Researcher: How does the starting minibinder sit on its target, the bacterial transcriptional repressor NrdR?

Target: MQCPFCASEDTRVIDSRPVEEGSAIRRRRECVSCGNRFTTYERADIPLIVRKRDGRLEPFEIDKVRAGLHSALADRPVEAKRLERMLVQIRDDARAQGRVVSSDDIGRAVLEHLAGIDHVAYLRFASVYKEFEGTVDFEREMAELQRREG

Starting design: SKEEELKKALKAAAKYFKEVKNLKDVEKIAEKFLKNIKKYSILALELALEALKIRLNILKKKKKLSEEEKEIIKRIEKKFKEIEEKMKKLKSQ

Predicted structure:
Amino acid sequence: MQCPFCASEDTRVIDSRPVEEGSAIRRRRECVSCGNRFTTYERADIPLIVRKRDGRLEPFEIDKVRAGLHSALADRPVEAKRLERMLVQIRDDARAQGRVVSSDDIGRAVLEHLAGIDHVAYLRFASVYKEFEGTVDFEREMAELQRREG
Amino acid sequence: SKEEELKKALKAAAKYFKEVKNLKDVEKIAEKFLKNIKKYSILALELALEALKIRLNILKKKKKLSEEEKEIIKRIEKKFKEIEEKMKKLKSQ
């Protein structure tokens, strides 16, 4: 592992611990050349593929989901840390379903999380994601929010 | 209860969404909120305002907008900002 301070390749692991309930390894590293210490995380890299509505396949891009959530939550009192935990949960849940996930399933997962966090953001995201055209669309989502609360 | 308050606020938002058919309706309801802002709970205002914003976005998509329609939209967006500012002040009290 290259040192982020001096670019030396001469670094060593001085401690390793399981974190994130065993799904990652936190490693403490030391540069032999400059003496600085730094932390790295090791996680499995399991490719996740998204099937779009037109059948096209593309890689899952967490930044696209983040942009959508950021837009939906722009004026809401929700901490950035909570947004990042939601993103991780959505990704991990999608990976648990298999190697290929539909874009519709991702959208539904986002709405599921938003329903538990902020109803304004839920409606905002749903209006864009489901392309609301009329009153019936809005009434359907309002009923869904009421069902989840009751 | 919080659950009953939420259900009431959601029902009210759905009603406003249903009543609003055109840009002038959006402007009229936004003005009603401004004039009567203290009569509504913050939760009710937030949900109702989002319903109006969603309706405005739908109305903006249907075709090319005339200059008159663009001017009405500017007035509506200004009123939305004013409502949001007043809600922030009420939340901070």

Modeller: All structures and outcomes here are computed, not measured. Binder helix 1 lays L6, L10, A14, F17 and K18 along the target, mainly between T135 and E149. On helix 3, L47, A51, I54 and I58 cover a patch including target H119, L123, F132 and F138, while E46 and E50 form salt bridges with target R76 and R124, respectively.

Researcher: How does E50Q with I54A affect binding?

Modeller: Negative, and strongly so in the prediction. In the parent, E50 pairs with target R124 and touches V120, while I54 rests against target L123, S127 and F138. The candidate has no reliable pose, and either the lost charge or the lost bulk could be responsible.

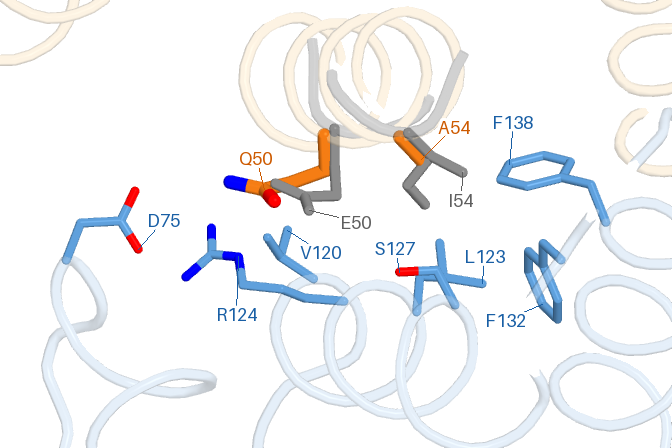
E50Q and I54A are overlaid on the parent's pose near target R124 and F138, with old side chains gray, new ones orange and target residues blue. These views use one predicted model apiece and draw its polar contacts as dashes; some don't hold up in repeat predictions, and the text doesn't count them.

Researcher: Suppose E50P goes in alone. What happens?

Modeller: Predicted binding falls sharply, with no dependable placement. Proline cannot form the salt bridge to target R124, and may also distort helix 3.

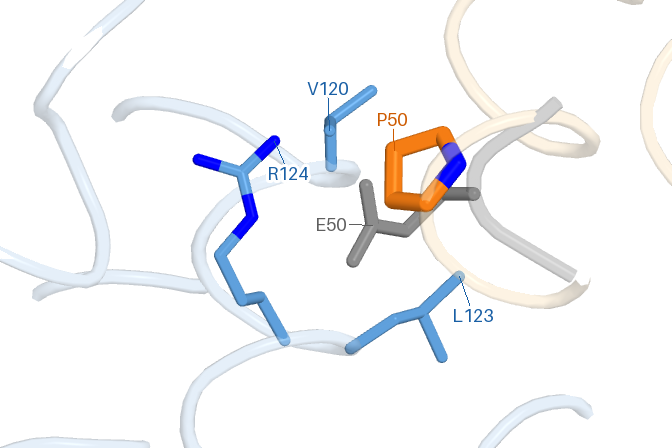
E50P is overlaid on the parent's pose beside target V120, L123 and R124.

Researcher: Would you expect F17R to help?

Modeller: No, it should hinder engagement greatly. Binder F17 lies against target G134, T135 and F138, whereas the candidate cannot be placed with confidence. A flexible, charged side chain probably suits that surface much less than an aromatic ring.

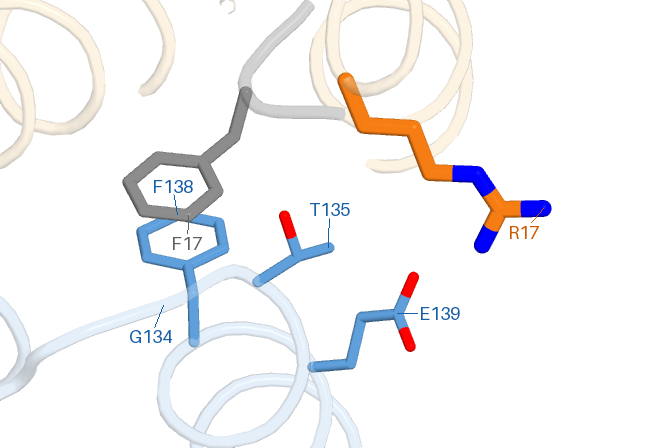
F17R is overlaid on the parent's pose near target G134, T135 and F138.

Researcher: What's the effect of E46M?

Modeller: Negative, as modelled. Neutral methionine gives up the salt bridge from helix 3 to target R76, and the pose becomes uncertain. That charge pair likely helps position the binder.

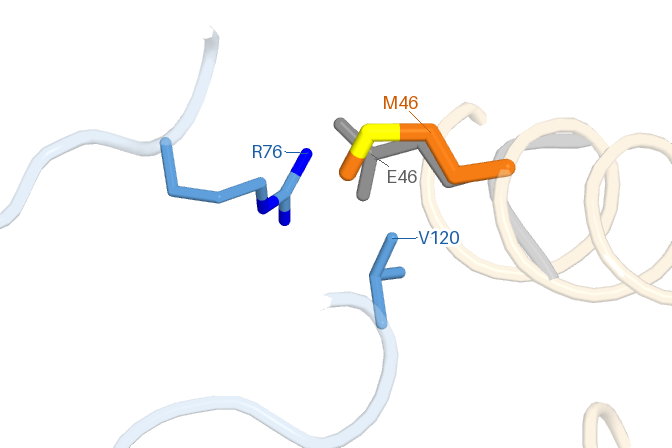
E46M is shown with target R76 and V120.

Researcher: What happens with E3R and I58S together?

Modeller: Predicted binding stays about the same, so the parent is retained. On helix 1, E3 only grazes target E149 and G150, while R3 hydrogen-bonds to the E149 backbone. On helix 3, the small serine loses I58's contacts with target F132 and E133. The effects may cancel, or both may be small.

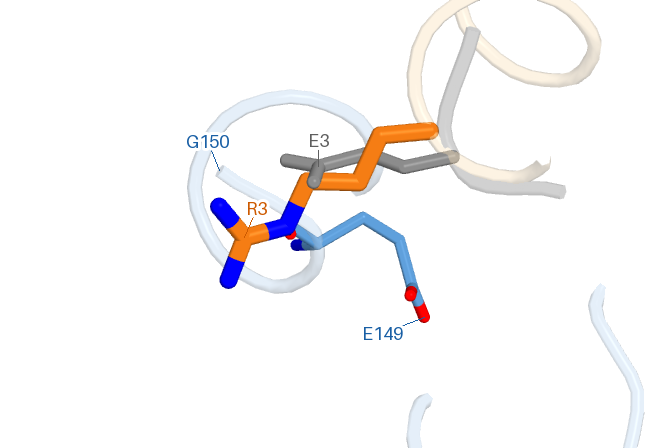
E3R is shown with target E149 and G150.

Researcher: Should E50F help the binder engage?

Modeller: No, it is expected to hinder binding severely. The ring could in principle cover target V120 as glutamate does, but it offers R124 no negative charge, and no credible pose emerges.

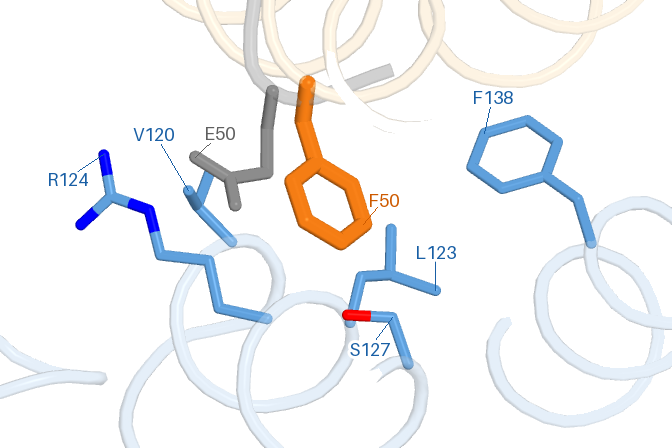
E50F appears among target V120, L123, R124, S127 and F138.

Researcher: And E50N?

Modeller: Negative, by a large predicted margin, with the pose unresolved. Asparagine is polar but shorter and uncharged, which suggests that polarity alone cannot replace the pairing with target R124.

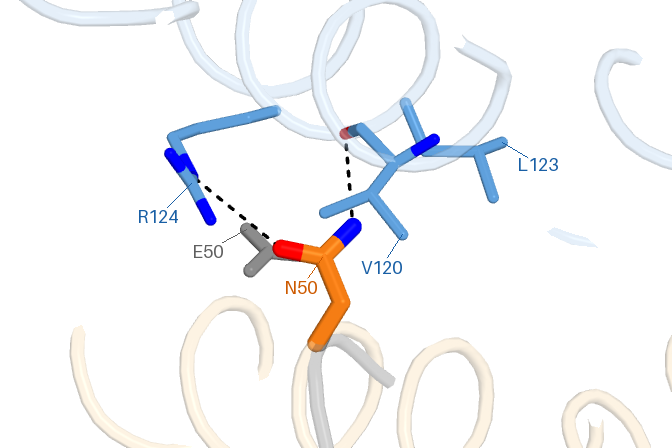
E50N is shown with target V120, L123 and R124.

Researcher: What happens if A13I is introduced?

Modeller: Modelled binding decreases. A13, on helix 1, just brushes target F138 and M142, and with isoleucine the binder has no trustworthy placement. There may be too little room for a branched side chain.

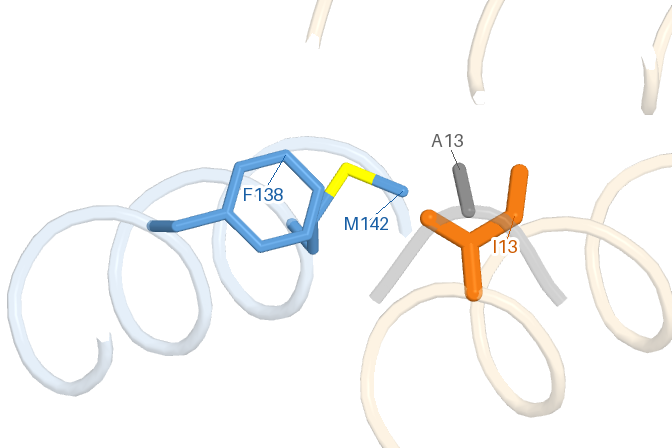
A13I is shown beside target F138 and M142.

Researcher: Would K7N with L47Y help?

Modeller: No, the pair should hinder engagement badly. In the parent, K7 on helix 1 scarcely reaches target Q146, and L47 on helix 3 leans on target H119. Tyrosine might crowd that site, but the candidate's pose is uncertain and neither mutation is isolated.

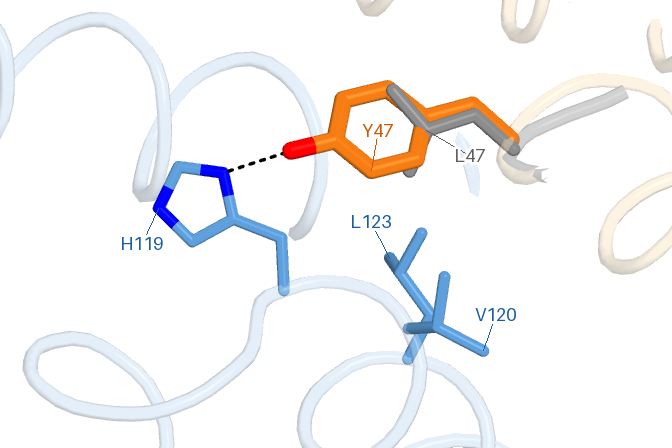
L47Y is shown with target H119, V120 and L123.

Researcher: What's the effect of A14I?

Modeller: Positive, in the prediction. On helix 1, alanine meets only target M142, while isoleucine also reaches F138 and E139. Binder K18 gains contact with target E139 too. The larger hydrophobic side chain appears to fill available space, and this candidate becomes the parent.

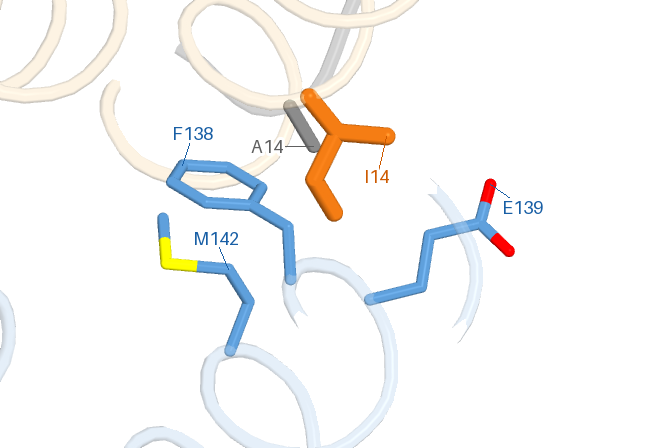
A14I is shown against target F138, E139 and M142.

Researcher: If L52I is added, what happens?

Modeller: Predicted binding increases, and the mutation is carried forward. Neither side chain at this helix 3 position keeps contact with the target, and binder I54 loses its contact with target F138. The contacts don't explain the gain.

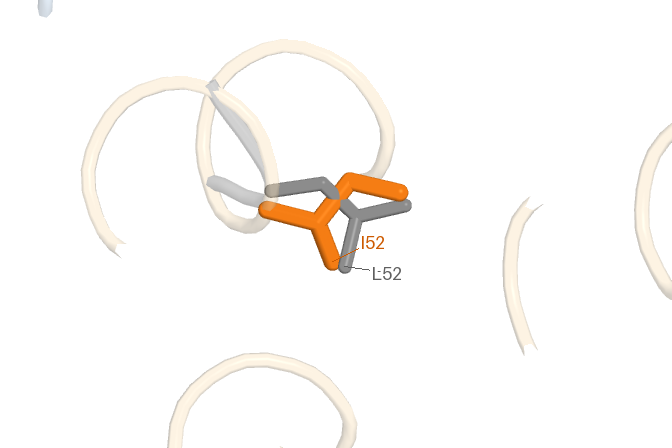
L52I is shown with no target residue near enough to draw.

Researcher: Would you expect R55L to help?

Modeller: No, it should hinder engagement. R55, on helix 3, only skims target E133, whereas leucine settles against target T135. However, binder I14, F17 and K18 lose their respective contacts with target F138, G134 and T135. The new contact seems to come at the expense of helix 1.

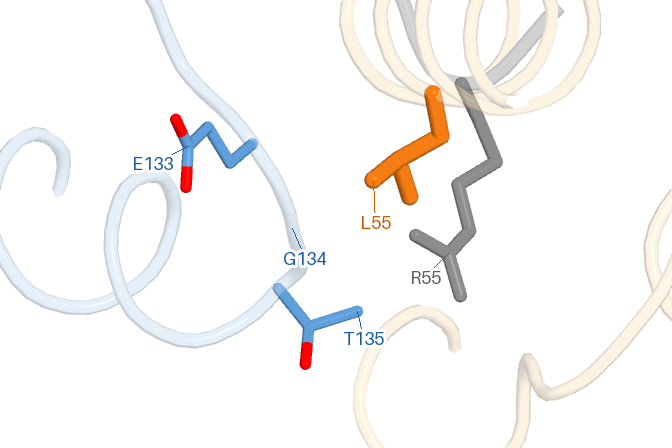
R55L is shown with target E133, G134 and T135.

Researcher: What does E50L do to binding?

Modeller: Negative, with a large computed loss and no settled pose. Leucine suits a helix and could touch target V120, so the missing salt bridge to R124 is again the likely cause.

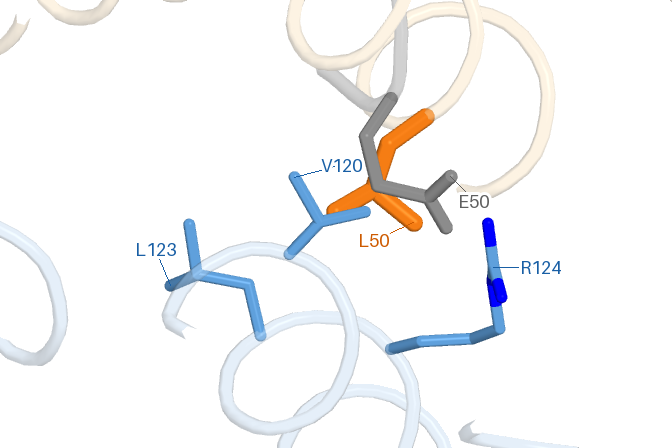
E50L appears beside target V120, L123 and R124.

Researcher: Suppose F17L and E84P go in together.

Modeller: Predicted binding decreases. Leucine keeps target T135 and F138 but loses G134. On helix 4, proline removes E84's like-charge approach to target D75, and binder K91 no longer sits close to target R76. Target F138 gains contact with binder I54 but loses one with A13. A smaller side chain or a proline-strained helix could outweigh the eased repulsion, but this candidate cannot separate them.

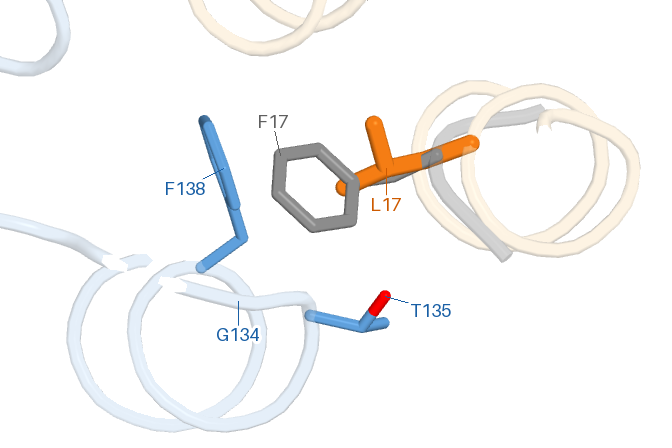
F17L is shown with target G134, T135 and F138.

Researcher: Should E46F with I54Y improve engagement?

Modeller: No, binding is expected to be far weaker, and no pose is convincing. E46F removes the salt bridge to target R76, while I54Y puts a bulky ring where isoleucine fits against target L123 and S127. Either or both may contribute.

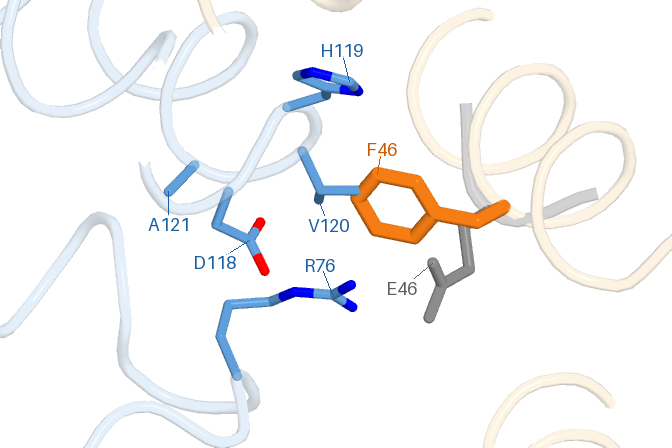
E46F is overlaid on the parent's pose near target R76, H119 and V120.

Researcher: What's the effect of R55Q?

Modeller: Positive, as modelled, so it joins the parent. Glutamine gives up arginine's glancing touch on target E133 and makes no lasting contact itself, while binder I54 regains target F138. The benefit may be indirect, though that regained contact doesn't consistently track improvement.

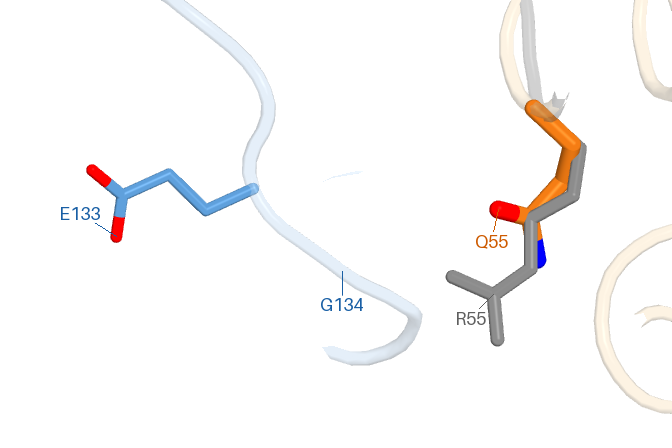
R55Q is shown near target E133 and G134.

Researcher: What happens on adding L6M and L10S?

Modeller: Predicted binding increases, and both helix 1 mutations are kept. Methionine retains L6's contacts with target H119 and E149 and adds L145 and Q146. In the parent, L10 touches target M142 and Q146; serine lets go of M142 but stays against Q146 and hydrogen-bonds to it. Binder K7 and L47 lose contacts with target Q146 and L123, respectively. Longer reach and the new hydrogen bond may both help, but neither mutation can take the credit alone.

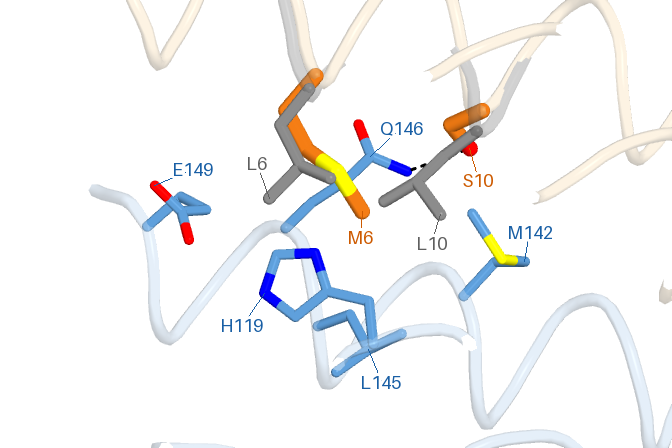
L6M and L10S are shown with target H119, M142, L145, Q146 and E149.

Researcher: Would E50H help this parent?

Modeller: No, it should hinder engagement greatly. Glutamate's contacts with target V120 and R124 give way to an uncertain pose, probably because histidine also lacks the negative charge.

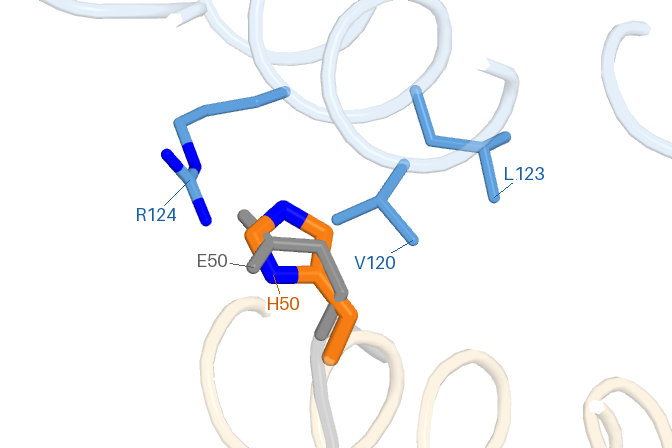
E50H is shown with target V120, L123 and R124.

Researcher: Which design comes out best overall?

Modeller: The one carrying L6M, S10 in place of L10, A14I, L52I and R55Q. It is predicted to bind far better than the start, with a confidently modelled interface.

Final design: SKEEEMKKASKAAIKYFKEVKNLKDVEKIAEKFLKNIKKYSILALELALEAIKIQLNILKKKKKLSEEEKEIIKRIEKKFKEIEEKMKKLKSQ

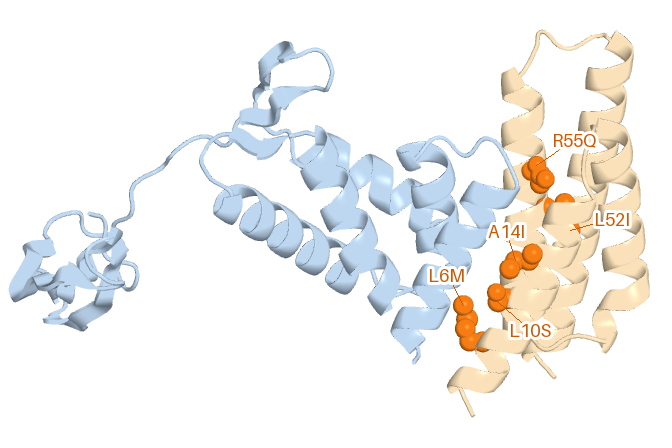
The whole final complex shows the target in pale blue and the binder in pale orange, with side chains changed from the start as orange spheres.

Researcher: So what does this target want from a binder?

Modeller: The predictions favor two glutamates on helix 3 beside a largely hydrophobic face. E50, opposite target R124, is the clearest preference, since every candidate replacing it fares far worse. E46, opposite target R76, also appears to matter. Binder L47, A51, I54 and I58 supply nonpolar contacts, though their individual contributions aren't isolated.

On helix 1, the predictions favor a small residue at 13, isoleucine at 14 and phenylalanine at 17, all around target F138, with K18 forming a salt bridge to target E139. Binder M6 and S10 are favored as a pair near target Q146. Away from steady contact, I52 and Q55 help for less clear reasons.

They argue against neutralizing either glutamate, adding bulk at 13, or placing arginine at 17 or leucine at 55. Helical prolines also look risky, although each comes here with other changes in chemistry.